The target is a HIT domain-containing protein.

Target sequence: MEYNKLKIKVFDNWDLFLHENQYPFLGRSYAWARREDARTALDMSRSERDELFEEVIPKWESAIKKLFSNDLSNICSLGNTTTHLHWHLIPRYNNPRSFFGIDFADPNPKGNYSPYPKKDLDESLLFDIRDRINELLS

Starting nanobody, numbered sequentially along the chain: QVQLQESGGGLVQPGGSLRLSCAASGTILSDYVTGWYRQAPGKERELVASISSRGRIIYAESVEGRFTISRDNVKNTLYLQMNSLKPEDTAMYYCRDKVYDSWGQGTQVTVSS

Backbone model:
Amino acid sequence: MEYNKLKIKVFDNWDLFLHENQYPFLGRSYAWARREDARTALDMSRSERDELFEEVIPKWESAIKKLFSNDLSNICSLGNTTTHLHWHLIPRYNNPRSFFGIDFADPNPKGNYSPYPKKDLDESLLFDIRDRINELLS
Amino acid sequence: QVQLQESGGGLVQPGGSLRLSCAASGTILSDYVTGWYRQAPGKERELVASISSRGRIIYAESVEGRFTISRDNVKNTLYLQMNSLKPEDTAMYYCRDKVYDSWGQGTQVTVSS
């Protein structure tokens, strides 16, 4: 799938995307730095840092909580496979959530989110999740 | 670049009808959440209606039952059919692409006898 189709919203310094691998973390997203040469979290500008933590993440987390009642969010910048600066936004669930007939069950709610089972989801479901999140952003 | 152009506003008597159009270029309206917003003098801009890529529609409580949002995917055009217009509906009406946060210039709707 072309990742541009999963764009939730454009901000000044960040593009917010729905992650195509939604199972098992319903609402899983990432923030992608718009600056072309962005690589590490340590090199973020003040503007990038402030927008990410004062606007992008809080608005995303508020939408996810309203939609899916997540218990916690894991927020991390890793970069081992994809080196462009991005932040994973991973909702965590103590108990399963049912959405469109699929049970999303966090396999290790008291520990690391990885490893986890993968399940490919229909594109129409991904677009619906993306749009529901967008509808709750101002 | 995304460009949105509203049309169809005007002066209408209470109880009348108008149909607003928003022609889009530089984006495909059916790919994203798009909608109509309005701003009356002295008030904040508010949602009137939105439509998702999958066709899910949200209306403001004040217009539900009177207004209908629709989209023509071939013409890449968003519509707002406004029936049973009230003086309280007087406002500048804008269409918006909520992904890129793009706004049109607006079209004035005035409901007055």

All structures here are computed, and every effect on binding is a prediction rather than a measurement.

## Variant 1

The binder receives S52→Q/R54→L/R56→Y. Its S52 rests against target D131, R54 grazes target S124 and D131, and R56 forms salt bridges with target D128 and E135 while lying against the like-charged R132.

These edits are expected to weaken the complex greatly, so the starting design remains the parent sequence. The binder cannot be placed reliably, plausibly because tyrosine cannot replace the charge pairing of R56.

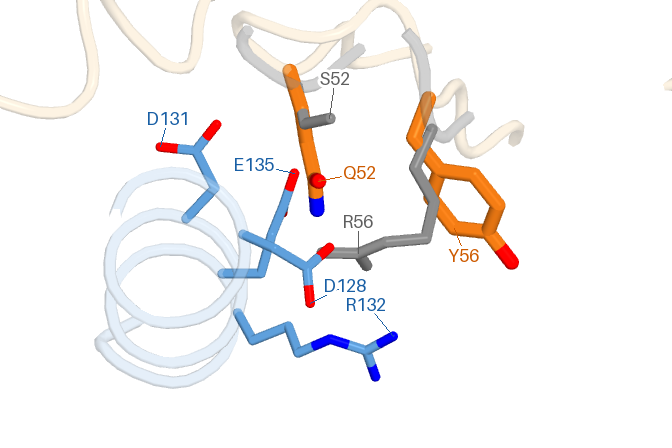
R56→Y and S52→Q are shown with old side chains in gray, new ones in orange, and target D128, D131, R132 and E135 in blue. The close-ups each come from a single predicted structure, whose polar contacts are dashed; the text counts only contacts that most of the models share.

## Variant 2

V33→N/R56→E/V99→E alters the salt-bridging arginine and two valines. Binder V33 touches target D131, N134 and E135, while V99 touches target K7 and I8 and shares a backbone hydrogen bond with V10.

Carrying these edits, the binder is predicted to interact far more weakly than the parent sequence, which is kept. No dependable binding geometry emerges. Glutamate at binder position 56 would probably repel target D128 and E135.

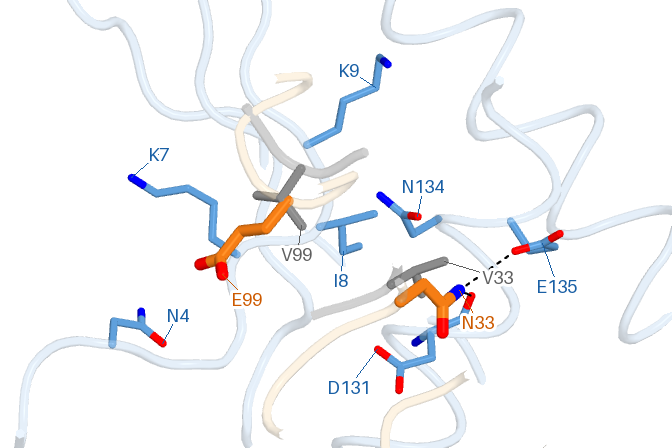
V99→E and V33→N are shown with target K7, I8, D131, N134 and E135.

## Variant 3

V33→Y/V99→I/Y100→N enlarges the same two valines and replaces binder Y100, which lies against target K7 and V10.

The modeled complex appears about as stable as that of the parent sequence, and the edits are not adopted. Binder Y33 keeps the valine's contacts and adds a hydrogen bond to target E135, and binder D31 gains a salt bridge to target K5. I99 touches target K7, R130 and N134 but loses the backbone bond to V10, while N100 makes no lasting contact. Gains and losses may cancel.

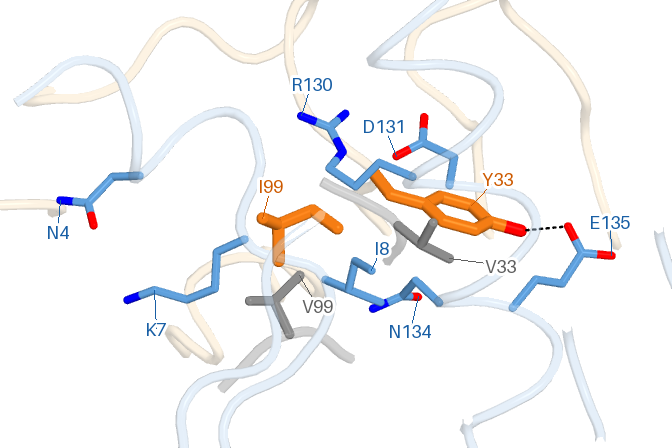
V99→I and V33→Y are shown with target K7, R130, N134 and E135.

## Variant 4

R54→S/R96→S/V99→T changes the lightly engaged R54, the valine beside target K7 and I8, and binder R96, which hydrogen-bonds to the backbone of target S138 but sits near the positive K9.

The edits are expected to strengthen the complex, and this variant becomes the parent sequence. Binder S54 grazes target D128 and D131, S96 has no stable partner, and T99 retains target K7 and the V10 backbone bond. Threonine may suit this polar surface better, or repulsion from target K9 may ease, but no edit is isolated.

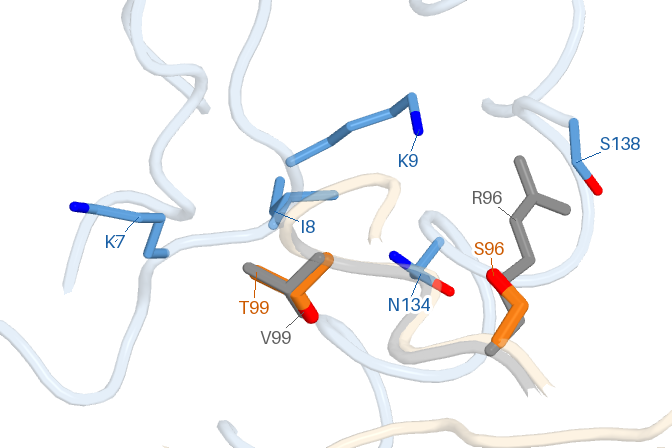
V99→T and R96→S are shown with target K7, I8, K9 and S138.

## Variant 5

V33→I/R56→L/T99→V enlarges the side chain facing target D131, N134 and E135, replaces the partner of target D128 and E135, and restores valine beside target K7.

With these edits, the predicted interaction is far weaker than that of the parent sequence, which stands. The model settles on no clear arrangement. Since the starting binder accommodates V99, the loss of the R56 salt bridges is a likelier cause.

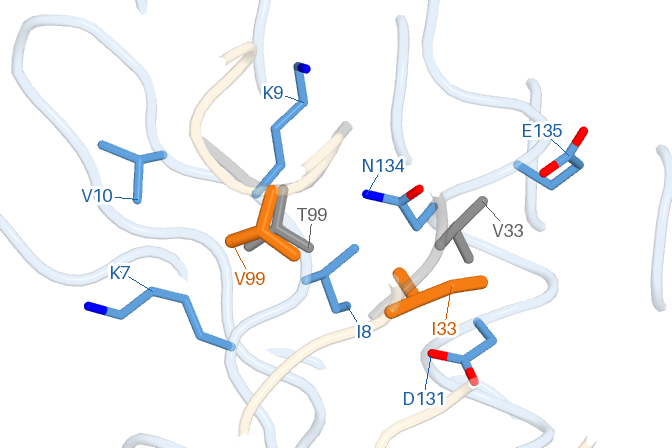
T99→V and V33→I are shown with target K7, V10, D131, N134 and E135.

## Variant 6

S53→D/S54→W/R56→Y falls entirely within CDR2. Binder S53 hydrogen-bonds to target R130 and D131, S54 brushes target D128 and D131, and R56 bridges target D128 and E135.

The computed complex appears far less stable, and the parent sequence is retained. The new contacts are unresolved, but adding a carboxylate and removing an arginine probably makes the loop a poor match for this acidic helix face.

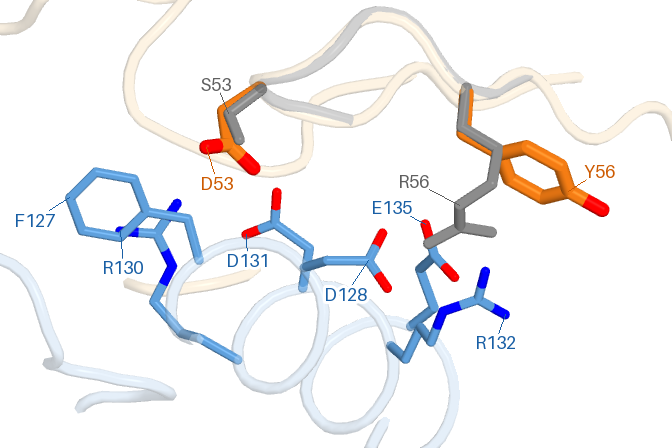
R56→Y and S53→D are overlaid on the parent sequence's pose, with target D128, R130, D131 and E135.

## Variant 7

In I28→K/Y32→F/S96→R, only binder Y32 starts with a steady contact, against target R130.

This combination is expected to strengthen the complex and becomes the parent sequence. Binder F32 touches target K5 as well as R130, while K28 stays unengaged. R96 regains its bond to target S138, and binder K98 recovers bonds to the backbone of target N134 and L137 that were lost in variant 4. Both the packing and the bonds may contribute. The return of R96 also cautions against crediting its removal for the earlier gain.

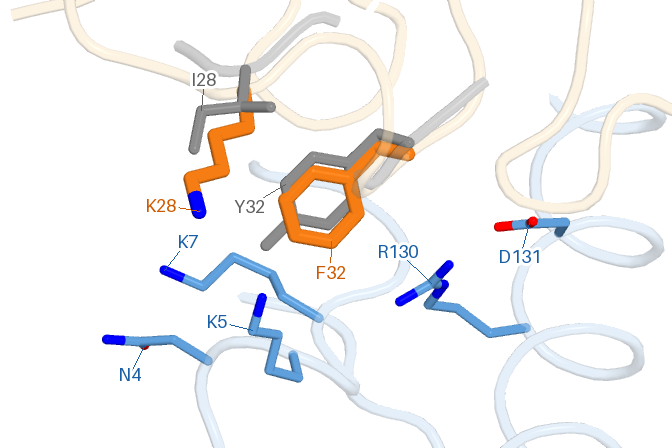
Y32→F and I28→K are shown with target N4, K5, K7 and R130.

## Variant 8

V33→N/R56→L/K98→F changes three residues facing the target helix around E135. Binder K98 lies against target N134 and hydrogen-bonds to the backbone of N134, E135 and L137.

Carrying these edits, the binder is predicted to interact much more weakly, leaving the parent sequence in place. Its position is uncertain. Lysine suits the exposed carbonyls at a helix end, which phenylalanine cannot hydrogen-bond, and this may compound the loss of R56.

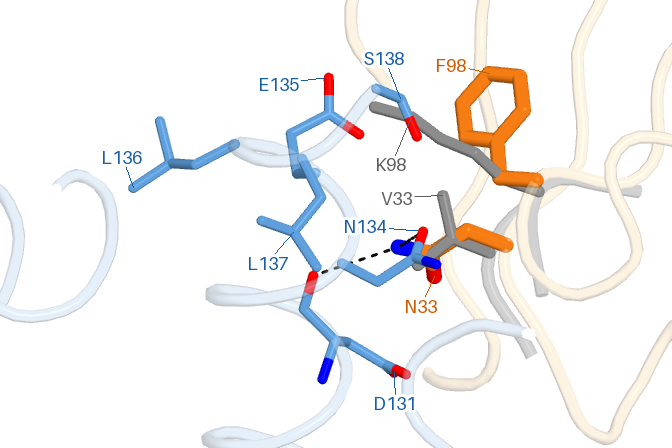
K98→F and V33→N are shown with target N134, E135, L137 and S138.

## Variant 9

D31→W/R56→L/T99→N replaces binder D31, whose backbone bonds to target R130, along with the bridging arginine and the threonine beside target K7 and V10.

The modeled complex appears much less stable, and the edits are dropped. No trustworthy structure results. The missing R56 salt bridges are again a plausible cause, although the other edits may add to it.

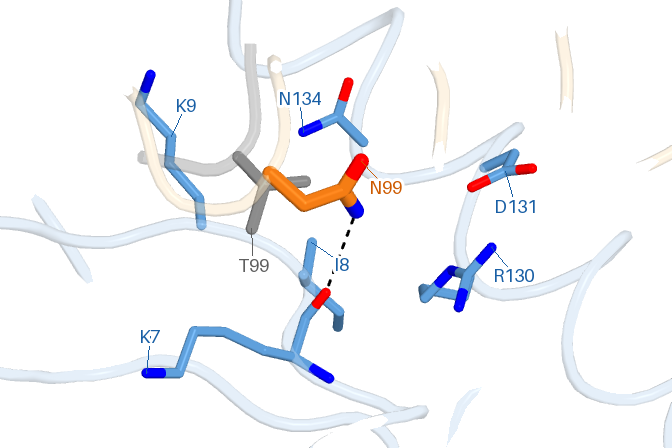
T99→N is shown with target K7, I8, K9 and N134.

## Variant 10

D31→Y/V33→F/R56→K puts aromatic rings at positions touching target R130, D131, N134 and E135, and lysine at the position bridging target D128 and E135.

These edits are expected to weaken the complex greatly and are not kept. The binder finds no well-defined orientation. Lysine preserves the charge but may not span two carboxylates as arginine does; the rings could also be responsible.

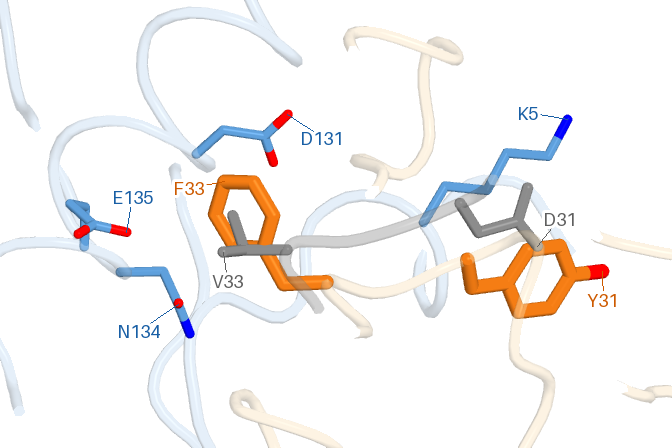
V33→F and D31→Y are shown with target K5, D131, N134 and E135.

## Variant 11

D31→E/V33→T/D101→W makes modest changes beside target R130, D131, N134 and E135 and replaces binder D101, which forms a salt bridge with target K9.

The edited binder is predicted to interact far more weakly than the parent sequence, which is retained. Its contacts cannot be assigned. Losing the partner of target K9 may be costly with binder R96 nearby, as may added polarity at position 33.

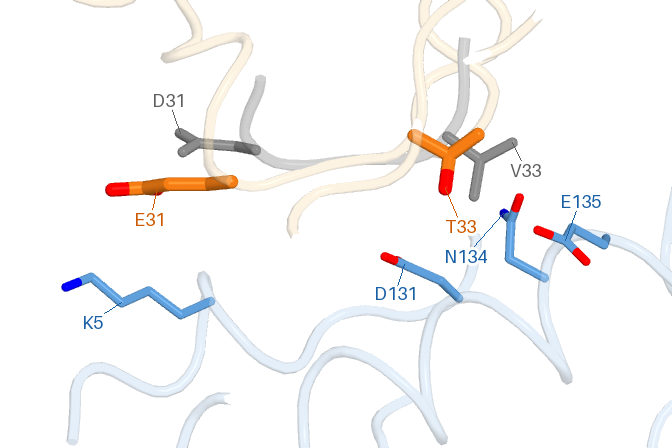
V33→T and D31→E are shown with target K5, D131, N134 and E135.

## Variant 12

F32→L/S53→T/T99→A alters the ring against target K5 and R130, the serine bonded to target R130 and D131, and the threonine against target K7.

The computed complex appears far less stable, so the parent sequence is unchanged. Binder T53 preserves the serine's bonds, but L32 loses steady contact and A99 keeps only the backbone bond to target V10. Binder D31 also loses its bond to target R130. Reduced packing at positions 32 and 99 is the likely explanation.

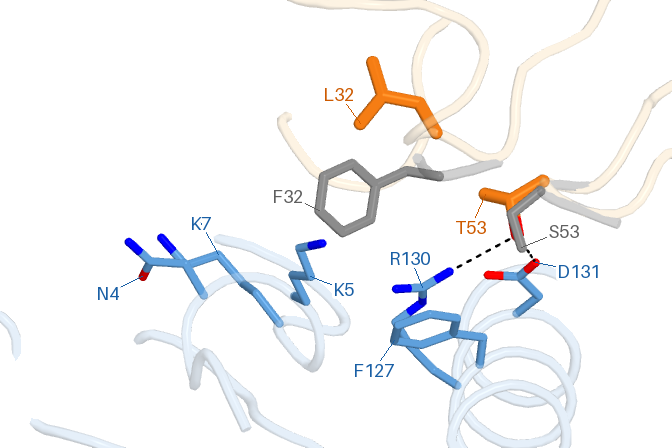
S53→T and F32→L are shown with target K5, F127, R130 and D131.

## Variant 13

L29→V/S53→N/S54→R changes the unengaged L29, the serine bonded to target R130 and D131, and the serine skimming target D128 and D131.

The edits are expected to strengthen the complex, giving a new parent sequence. Binder N53 rests against target F127 and keeps its backbone bond to D131. R54 now forms a salt bridge with target D128, touches target F100 and bonds to the S124 backbone. V29 remains unengaged, while binder D31 and F32 reach target Y3. Because R54 makes little contact in the starting design, its new role may depend on neighbors such as N53.

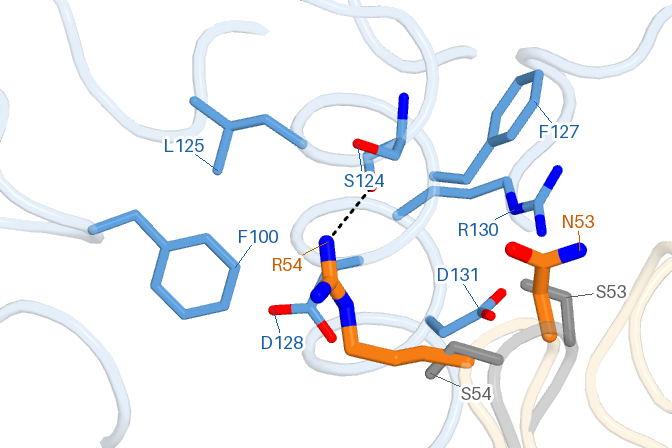
S53→N and S54→R are shown with target F100, S124, F127, D128 and D131.

## Variant 14

S52→T/R96→K/T99→I affects contacts with target D131, S138 and the strand from K7 to V10, respectively. Binder T99 now also hydrogen-bonds to the backbone of target I8.

Carrying these edits, the binder has a far weaker predicted interaction, and the parent sequence stays. No reliable placement is found. Isoleucine lacks the threonine hydroxyl, but variant 3 tolerates it, so crowding at position 52 or shorter reach at 96 may matter too.

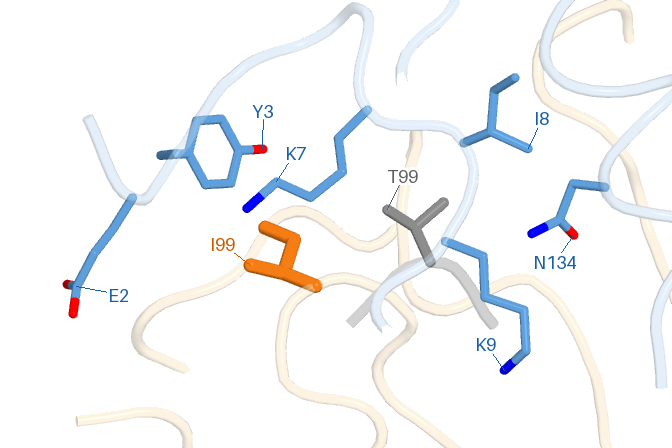
T99→I is overlaid on the parent sequence's pose, with target K7, I8, K9 and N134.

## Variant 15

S52→A/I58→G/Y100→F trims three side chains. Binder S52 touches target D131, and I58 touches target E135. Binder Y100 now lies against target Y3 and K7 and bonds to the backbone of E2 and N4.

The modeled complex appears much less stable, and the edits are discarded. With no clear structure the cause is uncertain, though losing the tyrosine hydroxyl and the I58 packing could both contribute.

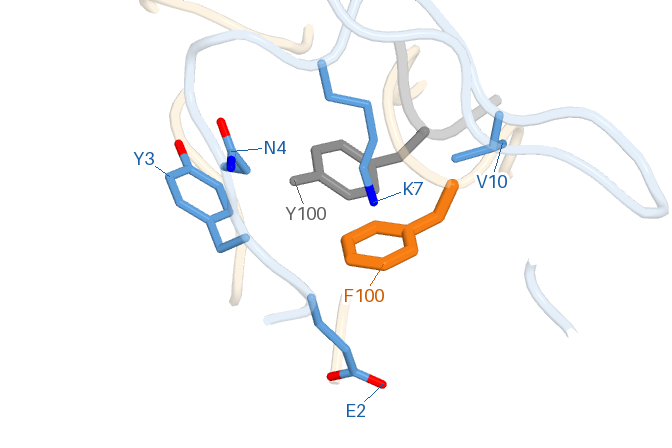
Y100→F is overlaid on the parent sequence's pose, with target E2, Y3, N4 and K7.

## Variant 16

N53→S/T99→V/Y100→G replaces the asparagine against target F127, the threonine bonded to target I8, and the tyrosine engaging the target's N-terminal loop.

These edits are expected to weaken the complex greatly and are not adopted. Binder S53 bonds to target R130 and D131 again, V99 keeps its packing without the I8 bond, and G100 only grazes target V10. Binder D31 and F32 lose target Y3, and D31 loses its salt bridge to target K5. A looser hold on the N-terminal loop probably accounts for much of the decline.

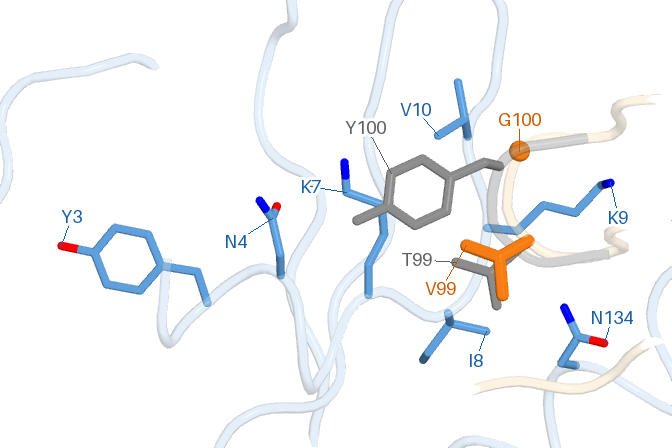
T99→V and Y100→G are shown with target Y3, N4, K7, I8 and V10.

## Final design

Variant 13 is the best overall and is predicted to bind far better than the starting nanobody. Its net edits are I28→K/L29→V/Y32→F/S53→N/V99→T, since R54 and R96 are both restored along the way.

Final sequence: QVQLQESGGGLVQPGGSLRLSCAASGTKVSDFVTGWYRQAPGKERELVASISNRGRIIYAESVEGRFTISRDNVKNTLYLQMNSLKPEDTAMYYCRDKTYDSWGQGTQVTVSS

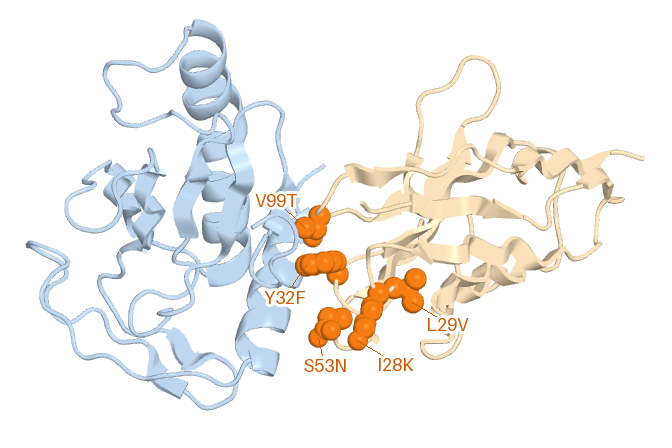
The final complex is shown with the target in pale blue, the binder in pale orange, and side chains that differ from the start as orange spheres.

Against the target's acidic helix face, the predictions favor arginines at binder positions 54 and 56, supported by packing from V33, S52, N53 and I58. At the helix end, they favor binder K98 and R96 as hydrogen-bond donors to the target backbone. Along the target's N-terminal loop and strand, they favor aromatic residues at binder positions 32 and 100, hydroxyls at 99 and 100, and aspartates at 31 and 101 to pair with target K5 and K9.

The clearest change to avoid is replacing binder R56: every variant lacking it, even with lysine, is predicted to bind far more weakly. Sets of edits that shrink F32, trim Y100 once it engages the N-terminal loop, or remove the D101 charge are also disfavored. Because the edits always come in groups, each single-position preference remains an inference.